# Nanobody variants against a Synechococcus sulfotransferase domain-containing protein

The target was a sulfotransferase domain-containing protein from an unclassified Synechococcus: MMQKTTLPKVFVIGHHKIATRSIHQLFKVDGYKSIHWKGGRIAETMLKNMRMSQPLLKGIESACVYSDMEYLHDDGEFFYGHRLFPILDLQYPGSIFIFNTRNLDSWIKSQLAHKSKKSGLYVRRIRKGLKTIYPGRKIKNRDVIKMWRRTWQQHEDEVNRYFSGKSNLLRVNIESVESKKQLISSLRTFGYELTSDDLPYVGATPKKRKISSRHGKSAD

The starting nanobody, numbered sequentially along its chain, was: QVQLQESGGGLVQAGGSLRLSCAASGFTFSSDIMGWYRQAPGKEREFVAWILNPRYIYYADSVKGRFTISRDNAKNTVYLQMNSLKPEDTAVYYCARDNPLNLFDPTYWGQGTQVTVSS

The two are predicted to dock like this:
């Protein structure tokens, strides 16, 4: 049967900490193959492929949905795969892009407060990486905040320009119930049979799922 | 300090051709995405073309088949060959450098070069 035998790929191209895991879970609970971050392995794969002049998703093309495509190391290797959305669109024709947003000031507060037990504050990791890139510069939190505001605005401008007049961008303000309902409705028009009417709450992920058992829909 | 200098703009009749050049300095040219954008009077700046390497080239739909982007890493120069020009192509054309490995570097813009296509 020549029905829609493959669903359009979906790329979540807003920044991390804008409900990317909730969007990932939206698809995963209905059995779609969705990959999210993977400890930076999605971005690492994209970066390696790009350097080798291969398709960005070579080796991970079997997934339908891709989110949190970034990779940030203390040695100053920063890669934001979501910025390559025009290349993703070119290499995977028919794809759908989700531009997830939230209030910028709230996002900055979230970034400043973000920490892990192992690595401490995220902003400190960013400063450490920046000092490696720009030795001899004093990098303060205010410098990182200025850079975050600049890159936020730049990315939004690039998305708006690129998708002007195109029908394959779906916007969602994750702070708006109506915006989230509209996202889900729009995804349904592209053939995704989603059973939820809101983004799932993601607060208590089981420990072994942090390692991720990806296997098509069943294993890593 | 990143520096981008466009050249090659001018006045051309519809159907004609122009070749824009962008000389680059102040960064590792061969690892960065280079691109062309354009801005017509009263309109927003719009994407024209990107290049990283021969396998990573992208064009806006409005210029596909008419424009060709290329780069010469030995000369740190990116080119835009514009054929079959239309009056709608009239704009200031800007060269841009992007660094996907360091998101905190801003996109850098050249000064622009005027392209005017007369009917």
């Amino acid at each position: 049967m020549m029905q829609k035998t493959t669903l359009p790929k979906v790329f979540v191209i807003g920044h991390h900490k804008i409900a990317t895991r909730s969007i990932h879970q939206l698809f995963k609970v209905d059995g779609y193959k969705s990959i999210h971050w993977k400890g930076g392995r999605i971005a690492e794969t994209m970066l390696k492929n790009m350097r080798m002049s291969q398709p960005l998703l070579k080796g991970i093309e079997s997934a339908c949905v891709y989110s949190d495509m970034e990779y940030l190391h203390d040695d100053g290797e920063f890669f934001y795969g979501h910025r390559l959305f025009p290349i993703l669109d070119l290499q995977y024709p028919g794809s759908i892009f989700i531009f997830n947003t939230r209030n910028l000031d709230s996002w900055i507060k979230s970034q400043l407060a973000h920490k892990s037990k192992k690595s401490g504050l995220y902003v400190r990791r960013i400063r450490k990486g920046l000092k490696t890139i720009y030795p001899g510069r004093k990098i303060k939190n205010r410098d990182v905040i200025k850079m975050w505001r600049r890159t936020w605005q730049q990315h939004e401008d690039e998305v708006n320009r690129y998708f002007s007049g195109k029908s394959n961008l779906l916007r969602v303000n994750i702070e708006s119930v109506e915006s989230k309902k509209q996202l889900i409705s729009s995804l349904r028009t592209f053939g995704y049979e989603l059973t939820s009417d809101d983004l799932p709450y993601v607060g208590a992920t089981p420990k072994k799922r942090k390692i991720s058992s990806r296997h098509g829909k069943s294993a890593d | 300090q990143v520096q981008l200098q466009e050249s090659g703009g001018g006045l051309v009749q519809a159907g004609g051709s122009l070749r824009l050049s962008c000389a680059a300095s102040g960064f590792t040219f061969s690892s960065d995405i280079m691109g062309w954008y354009r801005q017509a009077p009263g309109k927003e700046r719009e994407f024209v073309a990107w290049i990283l390497n021969p396998r990573y080239i992208y064009y806006a739909d409005s210029v596909k088949g008419r424009f060709t982007i290329s780069r010469d890493n030995a000369k740190n120069t990116v080119y835009l060959q514009m054929n079959s020009l239309k009056p709608e192509d009239t704009a200031v054309y800007y060269c841009a450098r992007d660094n996907p490995l360091n998101l905190f570097d801003p996109t850098y813009w050249g000064q622009g070069t005027q392209v005017t296509v007369s009917s």

All structures and effects on binding described here were computed, not measured in an experiment.

1. The first round, p.Asn53Tyr + p.Ile57Val in CDR2, was predicted to weaken binding greatly. Asn53 had hydrogen-bonded to target Ser53, while Ile57 only grazed target Leu90. The variant could not be placed reliably on the target. A bulky ring in place of a small polar group seemed the likelier cause, but neither replacement was tested alone.

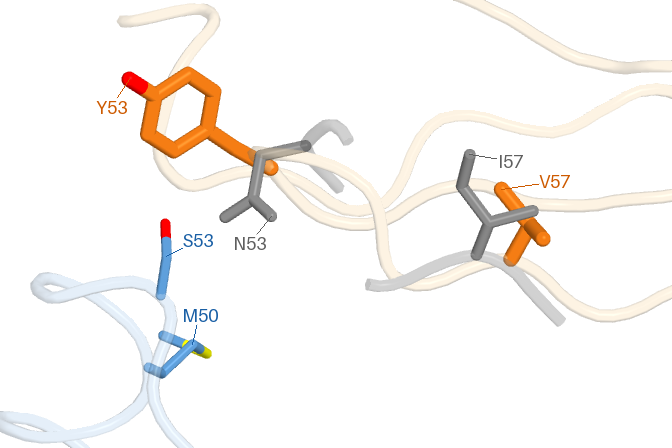
The p.Asn53Tyr + p.Ile57Val replacements, with old side chains in gray, new ones in orange and target Met50 and Ser53 in blue. Each close-up shows one of several predicted models, with close polar atoms joined by dashes; the description keeps to bonds found in a majority of the models.

2. In CDR3, p.Leu103Ile was predicted to be tolerated without gain, so the starting design remained the running best. Isoleucine kept leucine's contacts with target Tyr80 and Thr151 and traded Arg83 for Phe78, while binder Tyr58 picked up target Ile87. The site apparently accepted either aliphatic shape.

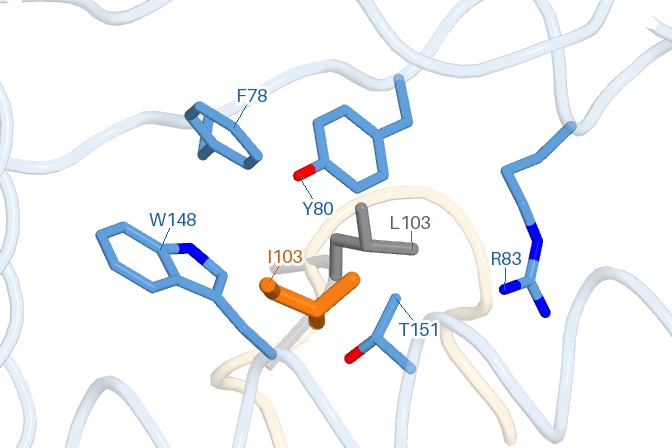
The p.Leu103Ile replacement among target Phe78, Tyr80, Arg83 and Thr151.

3. Computed binding went down sharply with p.Tyr56Leu + p.Tyr58Phe in CDR2. Tyr56 had lain against target Met50, Ser53, Gln54, Leu56 and Ile87, hydrogen-bonding to Gln91 and the backbone of Gln54 and Leu56. Binder Tyr58 had rested on target Pro86 and Tyr162. No dependable complex emerged, possibly because leucine cannot make those side-chain hydrogen bonds, although either replacement could have contributed.

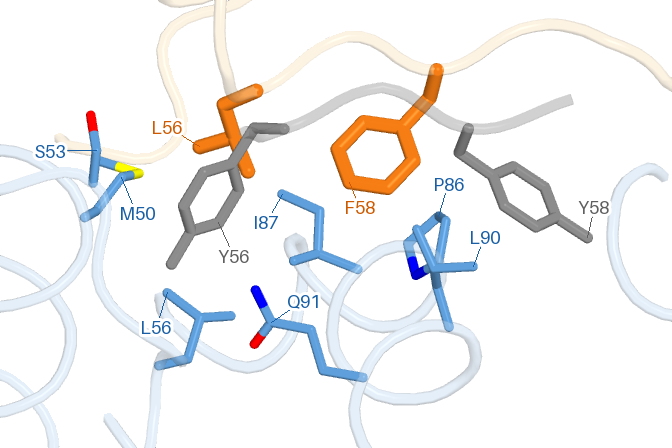
The p.Tyr56Leu + p.Tyr58Phe replacements with target Met50, Leu56, Pro86 and Ile87.

4. The pair p.Tyr56Phe + p.Thr107Asn was predicted to be severely damaging, and left the binding mode uncertain. Phenylalanine kept the ring at binder position 56 but lacked the hydroxyl. Since Thr107 in CDR3 had only brushed target Gln154, lost hydrogen bonding at 56 was the more plausible explanation.

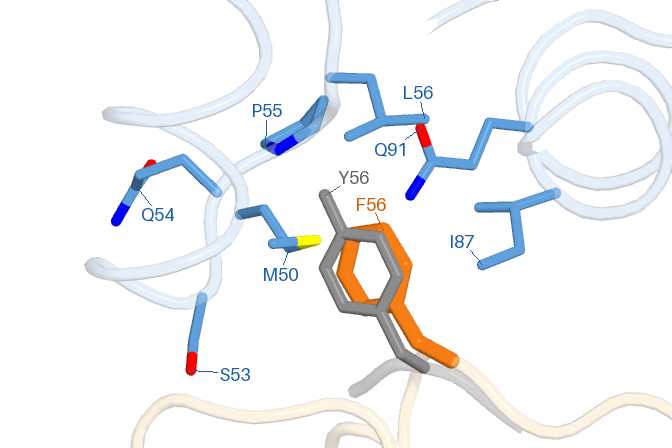
The p.Tyr56Phe replacement beside target Gln54, Leu56 and Gln91.

5. In CDR2, p.Leu52Tyr was predicted to strengthen binding greatly and became the running best. Leucine had contacted target Met50, whereas tyrosine reached both Met50 and Arg51. The broader ring probably covered more of this helix, and aromatic faces generally pair well with methionine sulfur and arginine side chains.

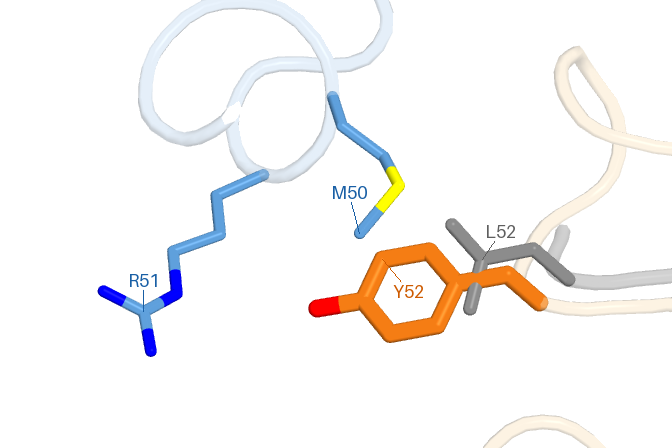
The p.Leu52Tyr replacement beside target Met50 and Arg51.

6. With p.Phe104Val in CDR3, computed binding went down. Phenylalanine had sat against target Leu130 and Met147. Valine kept both, touched target Phe78 and Tyr134, and hydrogen-bonded through its backbone to target Arg150. These contacts did not explain the decline, though valine may have been too short to fill this hydrophobic site.

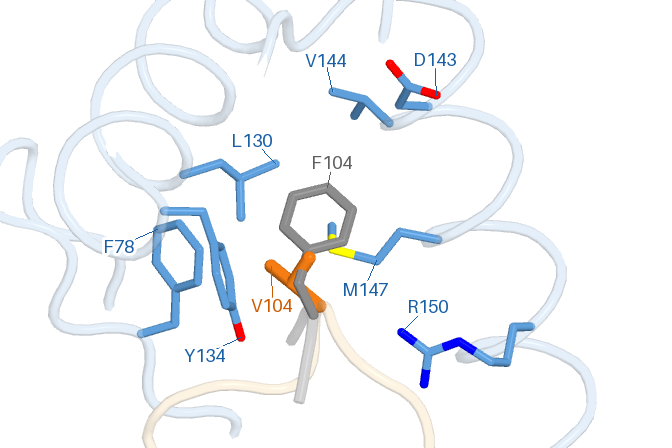
The p.Phe104Val replacement among target Phe78, Leu130, Tyr134, Met147 and Arg150.

7. Combining p.Tyr56Val + p.Asn102Tyr was predicted to weaken binding drastically, and gave no trustworthy arrangement of the chains. Valine could not reproduce Tyr56's hydrogen bonds to the target backbone, and tyrosine added bulk in CDR3 where Asn102 had met target Ile133. The two effects could not be separated.

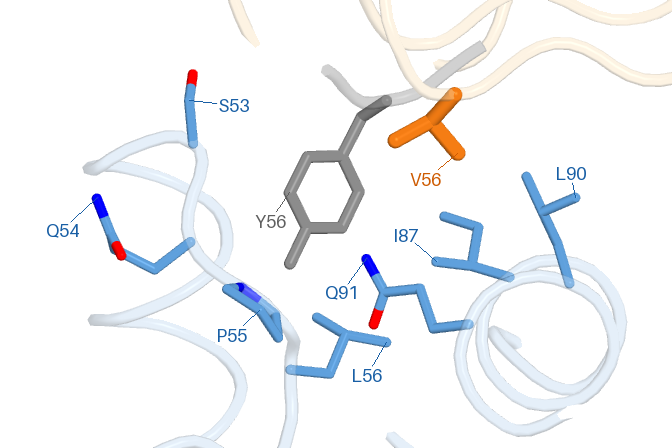
The p.Tyr56Val replacement near target Ser53, Gln54, Leu56 and Ile87.

8. On its own, p.Tyr56Glu was predicted to be highly damaging. The variant had no reliable placement, so its contacts could not be read. Tyrosine had lain against target Met50, Leu56 and Ile87, and a carboxylate would presumably pay heavily for shedding water among such nonpolar neighbours.

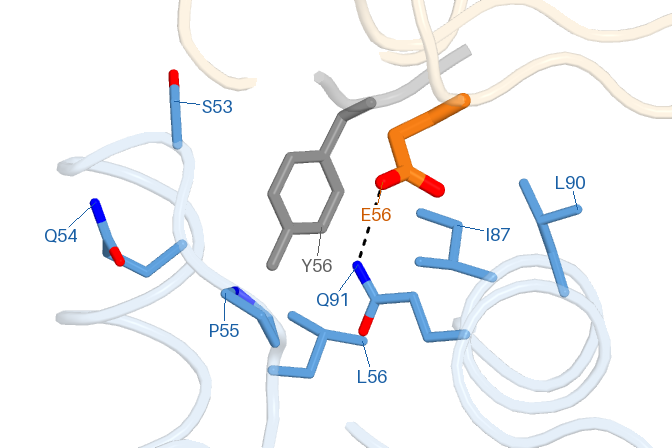
The p.Tyr56Glu replacement near target Gln54, Leu56 and Ile87.

9. Computed binding fell steeply with p.Asn102Asp. Asparagine had rested against target Ile133, whereas aspartate made only glancing contact with target Phe78, Ile133 and Tyr134. Because the two side chains are nearly the same shape, the likely problem was a negative charge beside this hydrophobic patch.

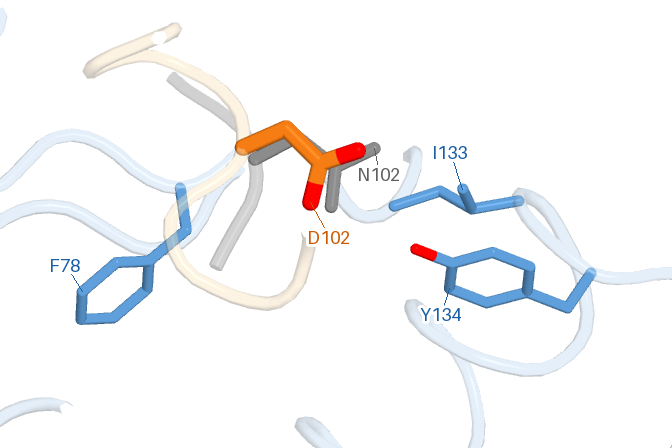
The p.Asn102Asp replacement with target Phe78, Ile133 and Tyr134.

10. The CDR2 replacement p.Arg55Gly was predicted to weaken binding. Arginine had lain along target Ser53 and Gln54 and hydrogen-bonded to the Ser53 backbone. Glycine made no lasting contact with that target loop, and may also have left CDR2 more flexible.

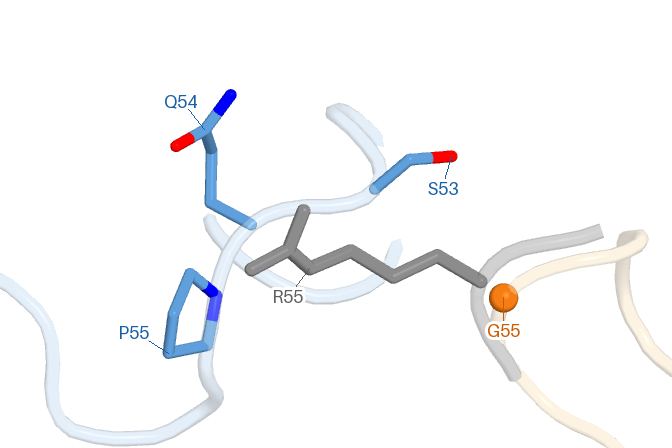
The p.Arg55Gly replacement beside target Ser53, Gln54 and Pro55.

11. In CDR3, p.Pro100Ile was predicted to be advantageous and joined Tyr52 in the running best. Proline had merely skimmed target Phe78, Phe79, Tyr80 and Arg83, while isoleucine settled against target Met50. The gain could have come from hydrophobic contact or from releasing proline's constraint on the loop backbone.

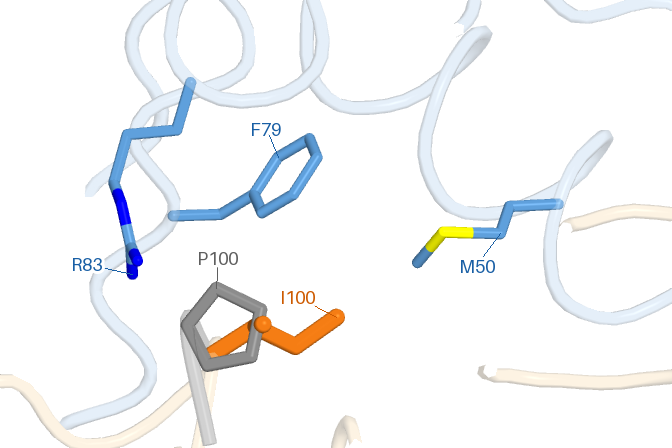
The p.Pro100Ile replacement with target Met50, Phe79 and Arg83.

12. With p.Asp32Tyr + p.Phe104Leu, computed binding went up, and both were carried forward. Position 32 in CDR1 made no persistent target contact before or after. Leu104 kept target Leu130 and Met147, lost Asp143 and added Phe78 and Gly129. The nanobody also shifted: its Leu101 gained contact with target Met50 and a backbone-to-backbone hydrogen bond with target Tyr80, while its Ile100 left Met50 and bonded through the backbone to target Arg83. Binder Asn53 lost its hydrogen bond to target Ser53, and binder Asp98 its salt bridge to Arg83. Leucine may have let CDR3 sit better along the target strand, but neither replacement could be credited alone.

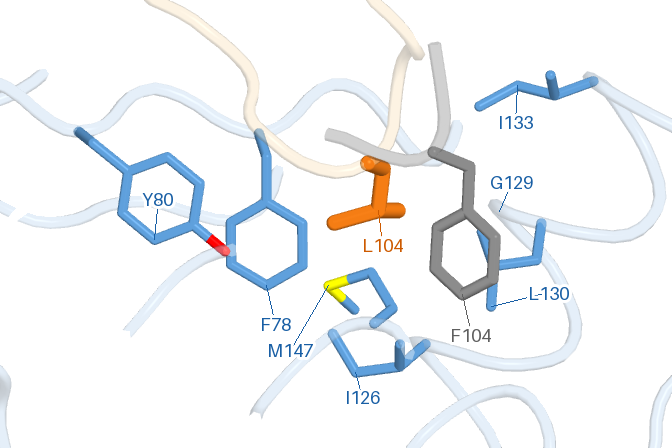
The p.Phe104Leu replacement among target Phe78, Gly129, Leu130 and Met147.

13. The round with p.Tyr56Asn + p.Leu101Ile left computed binding about level, and the running best stood. Asn56 retained only target Met50, losing tyrosine's bonds to the target backbone. Ile101 in CDR3 touched target Leu47 and Met50 but gave up Phe79, Leu84 and the Tyr80 bond. Binder Ile100 and Asn102 lost target Arg83 and Phe78, respectively. New contacts may have compensated, as binder Asn99 hydrogen-bonded to Arg83 and framework Phe47 met target Arg161. Tyr56 was thus replaceable in this setting.

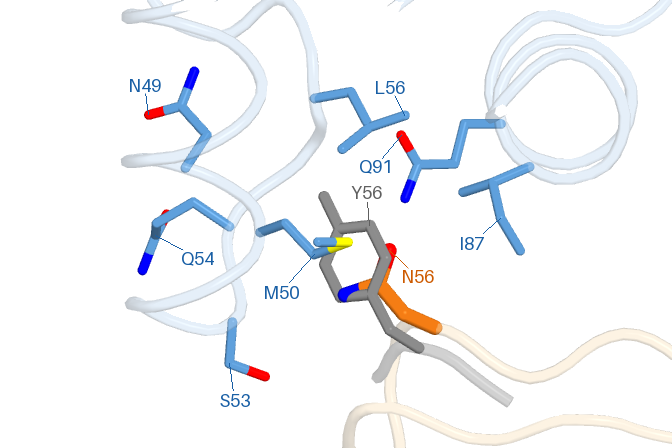
The p.Tyr56Asn replacement near target Met50, Gln54, Leu56 and Ile87.

14. Together, p.Tyr52Asp + p.Asn99Leu were predicted to weaken binding severely, and no convincing complex was obtained. Aspartate removed the ring that had covered target Met50 and Arg51, and leucine in CDR3 removed the amide that had hydrogen-bonded to target Gln154. Either loss could have mattered.

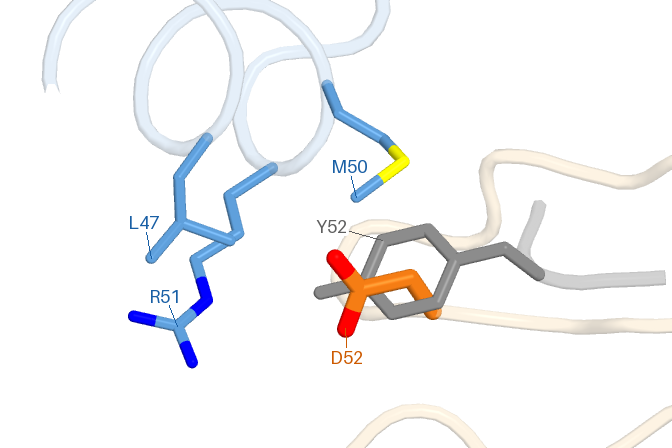
The p.Tyr52Asp replacement beside target Leu47, Met50 and Arg51.

15. The reversion p.Ile100Pro lowered computed binding. Proline kept the backbone hydrogen bond to target Arg83 and even leaned against that residue, so the contacts offered no explanation. Isoleucine had now been preferred with and without its contact to target Met50, which suggested an effect on loop conformation.

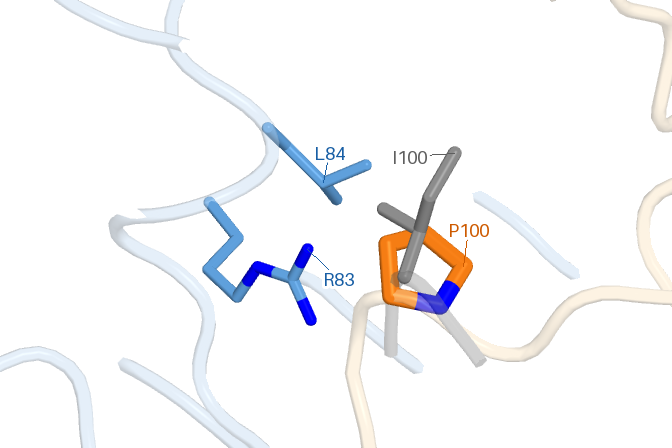
The p.Ile100Pro replacement beside target Arg83 and Leu84.

16. The pair p.Tyr58Asn + p.Asn102Leu was predicted to be damaging. Asn58 kept target Pro86 but lost Tyr162, while Leu102 touched target Phe78 as asparagine had. Binder Trp50 gained target Met50, and binder Asp105 formed a salt bridge with target Arg150 and a hydrogen bond with Gln154. The lost aromatic contact may have outweighed these gains, though Leu102 could have shared the blame.

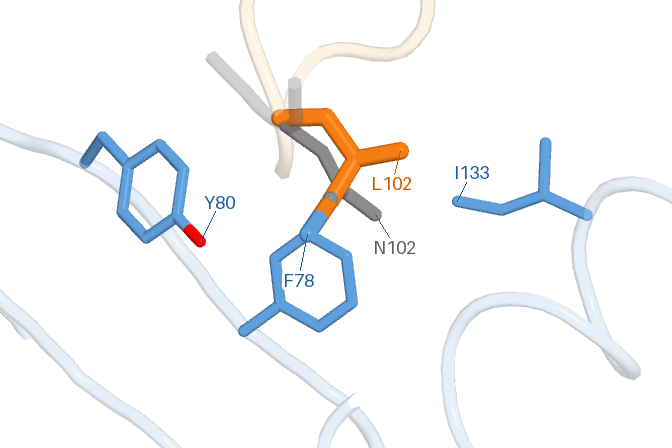
The p.Asn102Leu replacement with target Phe78, Tyr80 and Ile133.

The best design overall came from round 12, carried p.Asp32Tyr + p.Leu52Tyr + p.Pro100Ile + p.Phe104Leu, and was predicted to bind far better than the start: QVQLQESGGGLVQAGGSLRLSCAASGFTFSSYIMGWYRQAPGKEREFVAWIYNPRYIYYADSVKGRFTISRDNAKNTVYLQMNSLKPEDTAVYYCARDNILNLLDPTYWGQGTQVTVSS

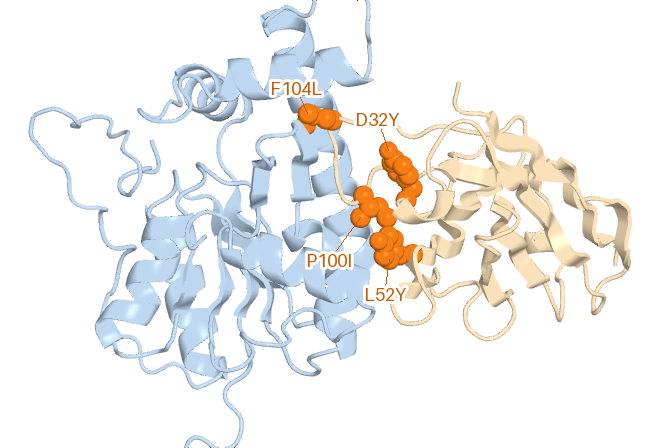
The whole final complex, with the target in pale blue, the binder in pale orange and side chains that differ from the start as orange spheres.

Against this target, the predictions favored an aromatic CDR2 and a largely aliphatic CDR3 tip. In CDR2, that meant Tyr52 over target Met50 and Arg51, Tyr58 against target Pro86 and Tyr162, and Arg55 and Tyr56 hydrogen-bonding to the target backbone from Ser53 to Leu56. In CDR3, they favored isoleucine over proline at 100, Leu101 along the target strand at Tyr80, neutral Asn102, leucine or isoleucine at 103, and a hydrophobe larger than valine at 104, facing target Leu130 and Met147. Leucine did best there, though it was tested only alongside Tyr32. The clearest things to avoid were acidic side chains at binder positions 56 and 102, followed by glycine at 55. Giving up Tyr56 was tolerated only with asparagine, together with Ile101 and after the nanobody had shifted.